Interviewer: A tryptophan on one helix is the landmark of this site on 3-oxoacyl-[acyl-carrier protein] reductase from leotiomyceta.

The target sequence is: MPNKHYDTLNDLTLEVTNTTFLINTFGPFFLTQALMPNILAADEPRHIAVMSSRVGSIADNSSGGAYAYRASKTAVNSIFKNMAVELKEKQVVVSMLHPGFTKTGLDPDIWKMEEAVEADEAASKLWQLLKSKGVDDTGKFWHREGMELPW

The starting minibinder, 64 residues long, is: MDEKIFEKIREDYEKAKEKGYKVKFAPEGGVLLFKNGKAYLFLFSNPEDIEDMLAPLAKLEPEE

This is the structural model for those sequences.
């Protein structure tokens, strides 16, 4: 979170907020929009996965803070959920992901129940998760380990 | 953004191409992968997220 020390109730600016949403929320949407012809040209089913964060869950928010970051991840979930609803008839599976923590980013004080894993293991789990999803699974928020996360 | 993570991403991207994946990299935050006629689009906002998606491709055997 490149702007962590500015992302507080007292210090958040409009400029930091706009940049956060551009990167986390609108960038993914517009890139997907631009690539839609390439996606739809492929065989069914097609897959779109957006890297979101458990921090963007409204239901799971107990710690507060990170105003722009949390809101931007909540917003990207909303955008891609809406996209999932609309693209289901075109056999496009849309998944929102929380990738968890990796060995290179291990922080022992992150008090989540999940364990940090090697980057190769994390990536393998994400691939297996995505390959296991079909059209009936579209529009859901997934932990790397396969459990569904609340909005 | 850390230049080391970009170099690793580029290396894993090239290894995936050597294994027969067709890959399109969008530096704005996406990787579009074609494998066996199917498409997978990954959207990210953090360079480490890119590596998490690409590293398995560098290590997977191509499907026939």
């Amino acid at each position: 979170m490149p702007n962590k020390h500015y992302d507080t109730l007292n210090d958040l600016t409009l400029e930091v907020t706009n940049t956060t949403f551009l990167i986390n929320t609108f960038g993914p949407f517009f890139l997907t929009q631009a690539l839609m012809p390439n996606i739809l040209a492929a065989d069914e089913p097609r897959h779109i996965a957006v890297m979101s964060s458990r921090v963007g869950s409204i239901a799971d928010n107990s710690s507060g803070g990170a105003y722009a970051y949390r809101a931007s991840k909540t917003a990207v979930n909303s955008i891609f959920k809406n996209m999932a609803v609309e693209l289901k008839e075109k056999q496009v599976v849309v998944s929102m992901l929380h990738p968890g923590f990796t060995k290179t980013g291990l922080d022992p004080d992150i008090w989540k129940m999940e364990e940090a894993v090697e980057a190769d293991e994390a990536a393998s789990k994400l691939w297996q998760l995505l390959k296991s999803k079909g059209v009936d699974d579209t529009g859901k928020f997934w932990h790397r380990e396969g459990m569904e996360l609340p909005w | 953004m850390d230049e080391k993570i970009f170099e690793k991403i580029r290396e894993d991207y090239e290894k995936a191409k050597e294994k027969g994946y067709k890959v399109k990299f969008a530096p704005e935050g996406g990787v579009l992968l074609f494998k066996n006629g199917k498409a997978y689009l990954f959207l990210f906002s953090n360079p480490e997220d890119i590596e998490d998606m690409l590293a398995p491709l560098a290590k997977l055997e191509p499907e026939e």

How do they meet?

Designer: The binder's third strand pairs with the backbone of target His47, Ala49 and Met51, while its sheet and second helix meet that tryptophan, Trp127. Every structure and outcome here is a prediction, with no binding experiment behind it.

Interviewer: L33S and F34W alter the binder's second strand, where Leu33 touches target Trp127 and Phe34 touches target Ala42. Would this variant outcompete the start?

Designer: Plausibly not; they look evenly matched in the predictions, so the start remains the baseline. Ser33 only grazes Trp127, while Trp34 reaches target Ala41 and Ala42. A loss and a gain may cancel, or neither may matter much.

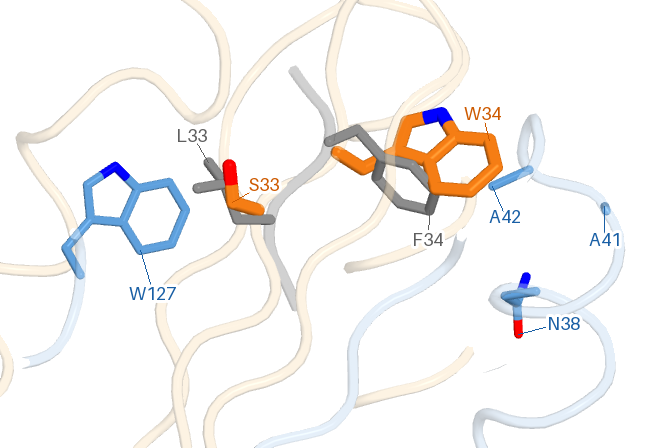
L33S and F34W near target Ala41, Ala42 and Trp127, with old side chains gray, new ones orange and target residues blue. Here and below, any dashes link polar atoms that lie close in one sampled model; the text goes by what most predictions agree on, which may be fewer bonds.

Interviewer: N36S changes a loop residue brushing target Asp43, and F42M a third-strand ring against target Ala49, Trp127 and Leu130. Does the binder attach better?

Designer: No, it is predicted to attach about as before, and neither edit stays. Ser36 still brushes Asp43, and Met42 keeps only Leu130, suggesting the ring is dispensable.

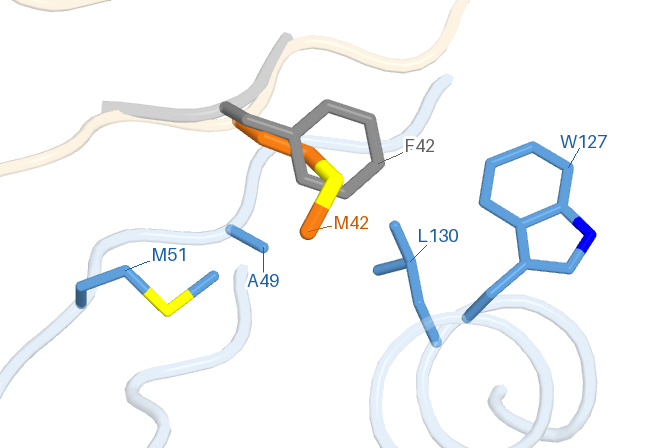
F42M beside target Ala49, Met51, Trp127 and Leu130.

Interviewer: Binder loop residue Phe44 rests on target Met51, and second-helix Leu57 on target Trp127. How do you categorise F44W with L57I?

Designer: Affinity-neutral, as predicted, so the baseline stands. Trp44 finds no partner beyond Met51. Ile57 leaves Trp127, but binder Leu60 reaches it, perhaps compensating.

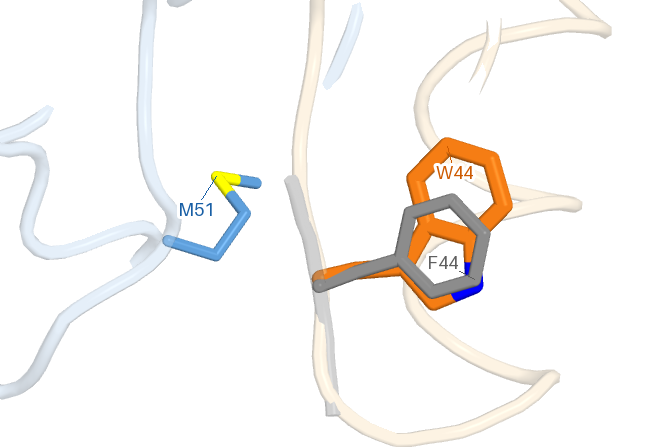
F44W beside target Met51.

Interviewer: F34H and F42V replace the rings by target Ala42 and Leu130 respectively. What is their impact on the bound state?

Designer: The modelled bound state is essentially unaltered in stability, and neither is kept. Both new side chains merely skim the target, so neither phenylalanine seems essential in this baseline.

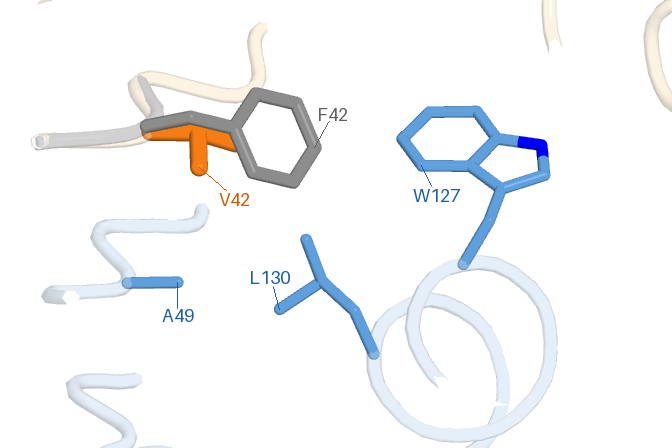
F42V beside target Ala49, Trp127 and Leu130.

Interviewer: P56F replaces a second-helix proline against target Ala123, and E64D shortens the last residue, which has no regular partner. Would this variant outcompete the baseline?

Designer: Yes, plausibly it would, by a large predicted margin, and it becomes the baseline. Phe56 covers target Ala123, Ser124 and Trp127, and Asp64's backbone hydrogen-bonds to target Lys131. Binder Lys35 also reaches Trp127 as Leu57 leaves it. The ring probably buries more surface, and removing proline may steady the helix, though the two edits' shares are unresolved.

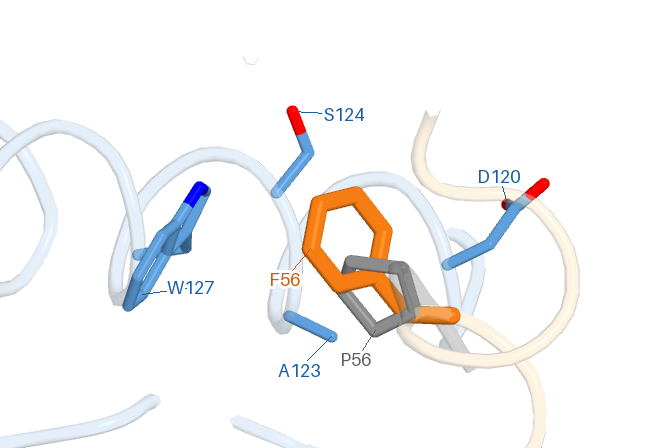
P56F beside target Asp120, Ala123, Ser124 and Trp127.

Interviewer: Binder Ala39 pairs backbones with target His47, and loop residue Ser45 hydrogen-bonds to target Asn24 and Lys73. Is attachment better after A39V and S45W?

Designer: No, it is predicted to be far poorer, so both are dropped. The variant cannot be placed reliably on the target. Tryptophan may crowd a polar spot, or branched valine may disturb the strand pairing.

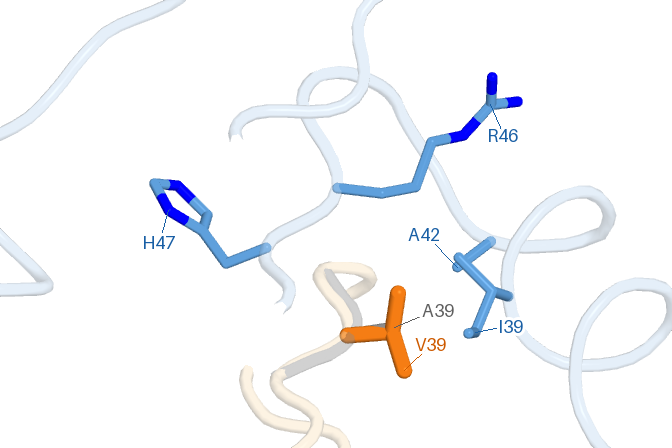
A39V beside target Ile39, Ala42, Arg46 and His47.

Interviewer: Categorise A39E with L41S. Both sit on the pairing strand, where Leu41 nestles among target Thr32, Leu35, Ile39 and Ile48.

Designer: Strongly affinity-reducing in the prediction, and the baseline stays. No dependable bound arrangement emerges. Serine would probably leave that largely hydrophobic pocket unfilled, and glutamate may put charge where water has little access.

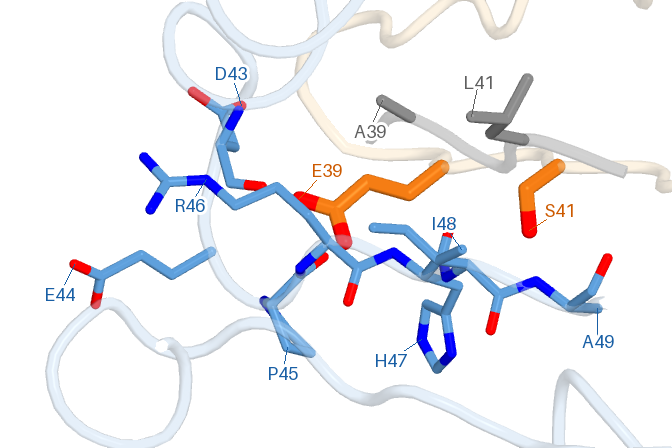
L41S and A39E, overlaid on the baseline's pose, near target Arg46, His47 and Ile48.

Interviewer: L41Y enlarges that same pocket residue, and L60V shortens a loop residue touching target Trp127. How does the bound state respond?

Designer: It is predicted to be greatly destabilised, so neither is carried forward. Its geometry is uncertain. Position 41 may need leucine's size as well as its greasiness, although both replacements come with another edit.

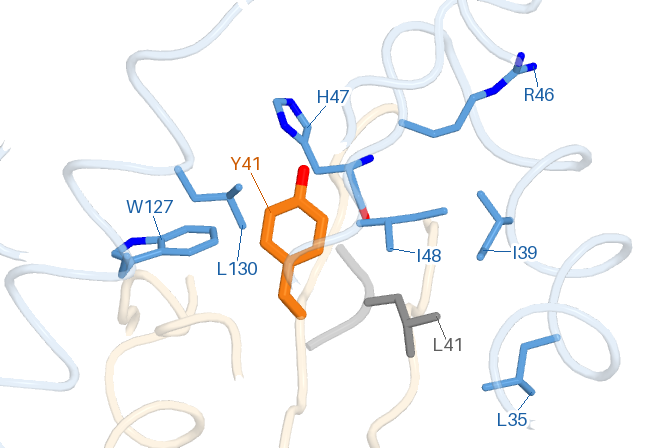
L41Y, overlaid on the baseline's pose, near target Leu35, Ile39 and Ile48.

Interviewer: Binder Phe34 now touches target Asn38 and Ala42, while third-strand Tyr40 spans target His47, Trp127 and Leu130. Would F34W with Y40V outcompete the baseline?

Designer: No, the prediction is that it would lose, and it is set aside. Trp34 has no lasting contact, and Val40 keeps only His47. Since F34W is tolerated in an earlier variant, losing tyrosine's reach is the likelier cause.

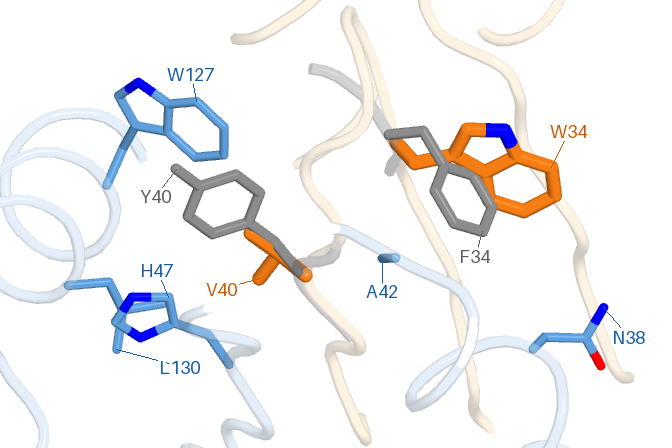
Y40V and F34W near target Asn38, Ala42, His47, Trp127 and Leu130.

Interviewer: M53I changes a second-helix residue on target Ala123, and D64E reverts the residue bonded to target Lys131. Does the binder attach better?

Designer: No, it is expected to attach less well, leaving the baseline in place. Ile53 hardly reaches Ala123, and Glu64 loses the hydrogen bond. A branched side chain may fit less readily than flexible methionine, but either edit could be responsible.

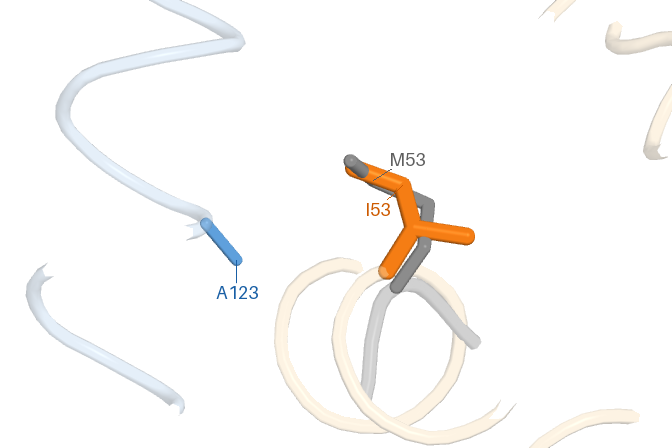
M53I beside target Ala123.

Interviewer: S45D changes the serine bonded to target Asn24 and Lys73, and D52N a second-helix aspartate against target Ala119. Which category fits?

Designer: Affinity-enhancing, by prediction, and both join the baseline. Asp45 trades those hydrogen bonds for a salt bridge with Lys73, while Asn52 stays on Ala119. Pairing opposite charges is a plausible reason, though neutralising position 52 may contribute.

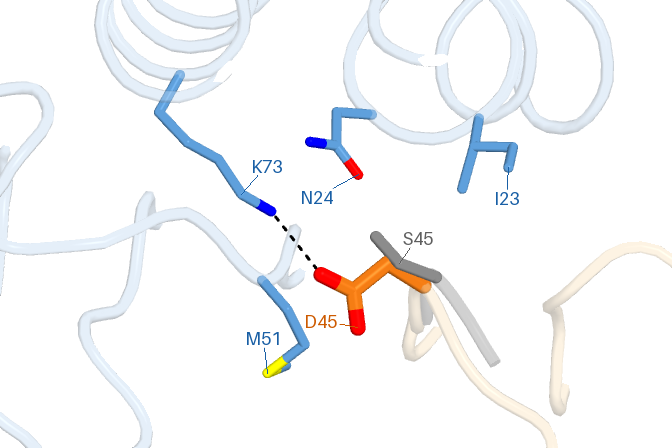
S45D beside target Ile23, Asn24, Met51 and Lys73.

Interviewer: K24A trims a first-strand lysine grazing target Asn38, and L33R replaces the leucine on target Trp127. What happens to the bound state?

Designer: It is destabilised in the model, and neither is kept. Ala24 loses touch. Arg33 still meets Trp127, but binder Lys35 leaves it and the bond to target Lys131 disappears. Arginine may unsettle its neighbours, including the like-charged Lys35.

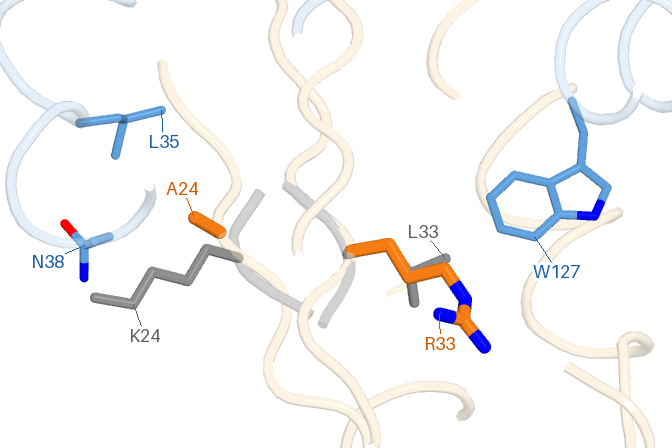
L33R and K24A near target Leu35, Asn38 and Trp127.

Interviewer: Would L33R outcompete the baseline alongside F6L, at a first-helix position with no consistent target contact?

Designer: No, it is predicted to lose heavily, so the baseline holds. Neither new residue settles against the target, and binder Lys35 again leaves target Trp127. F6L might add to the cost by loosening the binder's own fold.

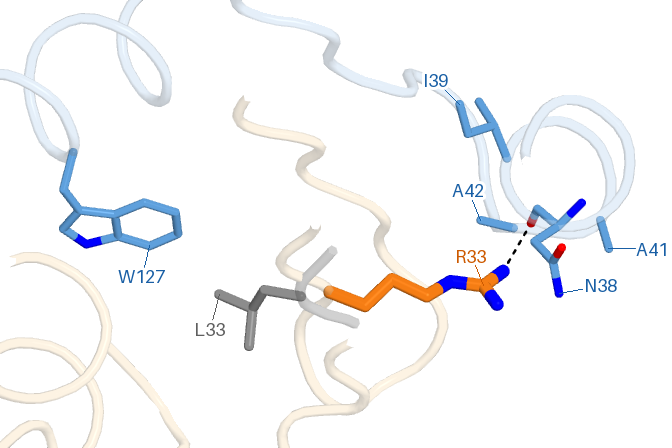
L33R shown with target Asn38, Ala42 and Trp127.

Interviewer: E18K reverses a first-helix charge that has no target partner. Combined with L33R, does it make the binder attach better?

Designer: No, modelled attachment is weaker, and the pair is dropped. Lys18 finds no partner either. Arg33 touches target Trp127, but binder Lys35 and Asp64 lose their contacts, which again suggests arginine disturbs this patch.

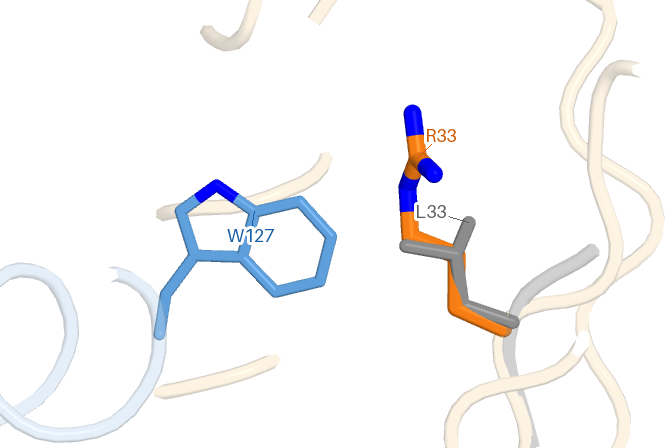
L33R beside target Trp127.

Interviewer: Categorise G30A with I50V. Second-strand Gly30 just brushes target Leu31, and second-helix Ile50 has no stable hold on the target.

Designer: Strongly affinity-enhancing in the prediction, making this the baseline. Ala30 now rests against Leu31, where binder Glu28 also takes over from Ala26. Val50 stays out of contact. The added methyl may fill a gap and stiffen the strand, though I50V could help through internal packing.

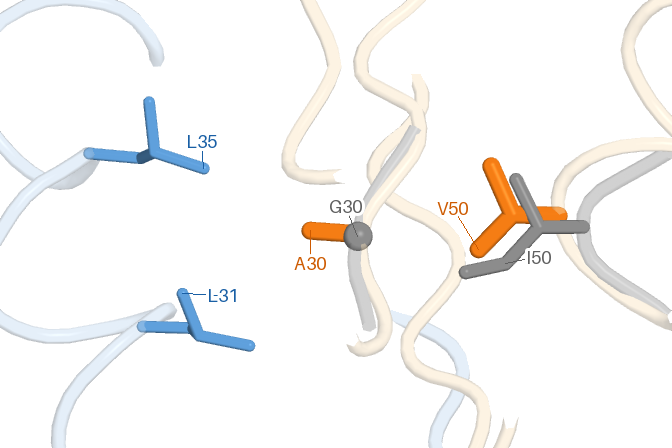
G30A and I50V shown with target Leu31 and Leu35.

Interviewer: On this baseline, L33R changes the contact with target Trp127, and N46S a loop residue without a regular partner. How would you characterise the bound state?

Designer: Sharply destabilised, as computed, so neither stays. Arg33 retains Trp127 and Ser46 gains nothing, while binder Phe34 loses target Asn38 and binder Leu43 loses target Phe80. The sheet may sit differently, but these contacts hardly explain so large a drop.

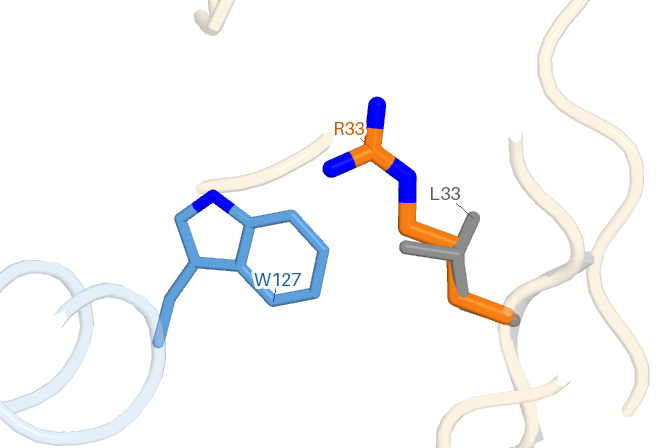
L33R with target Trp127.

Interviewer: F34E replaces the ring on target Asn38 and Ala42, and E63N a tail residue lacking a lasting contact. Would this variant outcompete the baseline?

Designer: No, it would plausibly lose by a wide predicted margin, and is discarded. Glu34 only skims Asn38, and Asn63 remains unengaged. Histidine's sparse contact at position 34 is tolerated earlier, so the charge may be the trouble, although E63N cannot be excluded.

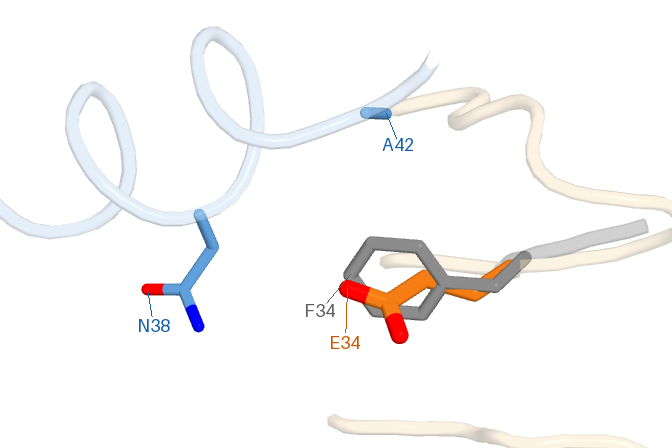
F34E beside target Asn38 and Ala42.

Interviewer: L33R and K35H change second-strand residues that both lean on target Trp127. Does the binder attach better?

Designer: No, it is expected to attach far less well, and the baseline stands. Arg33 scarcely reaches Trp127, and His35 has no hold on it. Binder Leu57 returns to the ring, apparently without making up the difference.

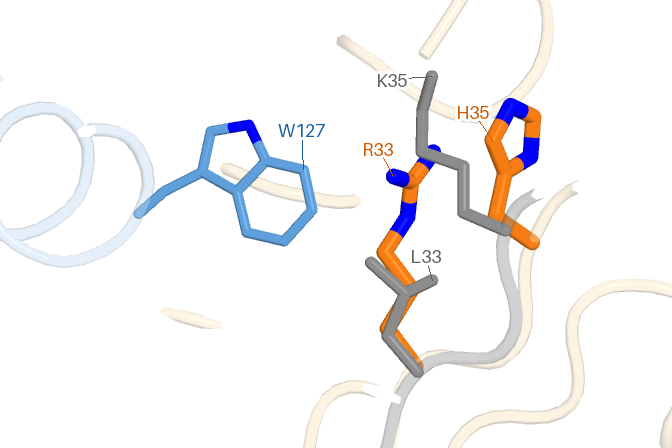
L33R and K35H beside target Trp127.

Interviewer: How do you categorise L33R with I5L, at a first-helix position that does not engage the target?

Designer: Strongly affinity-reducing, by prediction, so neither is adopted. Leu5 stays unengaged and Arg33 touches target Trp127, yet binder Glu28, Phe34 and Asp64 each lose a contact. Arginine is the recurring suspect, though it never appears alone.

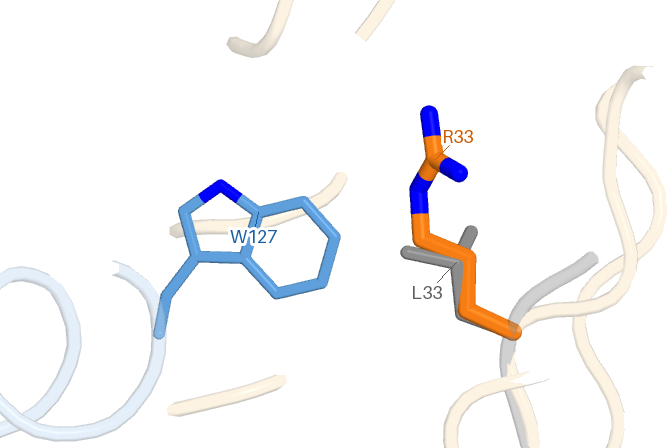
L33R next to target Trp127.

Interviewer: Which design is best overall?

Designer: The one carrying G30A, S45D, I50V, D52N, P56F and E64D. It is predicted to bind far better than the start, with a confidently modelled interface.

Its sequence is: MDEKIFEKIREDYEKAKEKGYKVKFAPEGAVLLFKNGKAYLFLFDNPEDVENMLAFLAKLEPED

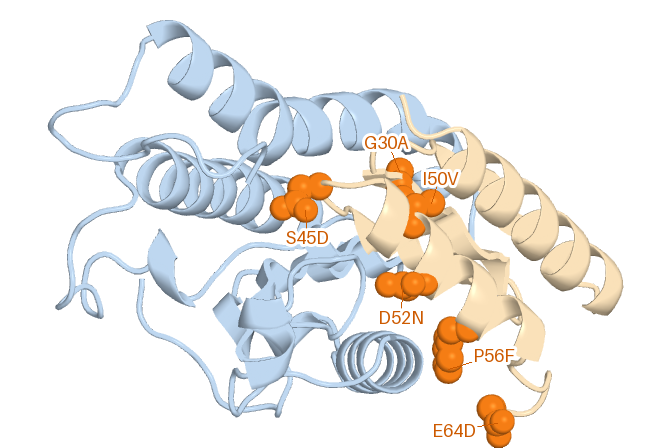
The final complex, with the target pale blue, the binder pale orange and side chains that differ from the start as orange spheres.

Interviewer: What does this target want from a binder?

Designer: The predictions favor a strand that pairs with the target's sheet through binder Ala39, Leu41 and Leu43, with position 39 small and the leucines filling hydrophobic pockets. Around target Trp127, they favor aromatic rings at binder positions 40 and 56, supported by Leu33, Lys35 and Leu60. They also favor alanine at binder position 30 against target Leu31, aspartate at 45 facing target Lys73, and a tail whose backbone reaches target Lys131. Binder positions 42, 44 and 57 look more forgiving, at least in the starting design.

They disfavor arginine at binder position 33, although serine is tolerated there. They also disfavor glutamate at 34, larger residues at 39, valine at 40, serine or tyrosine at 41, tryptophan at 45 and isoleucine at 53. Because every variant pairs two edits, each single-position preference remains an inference.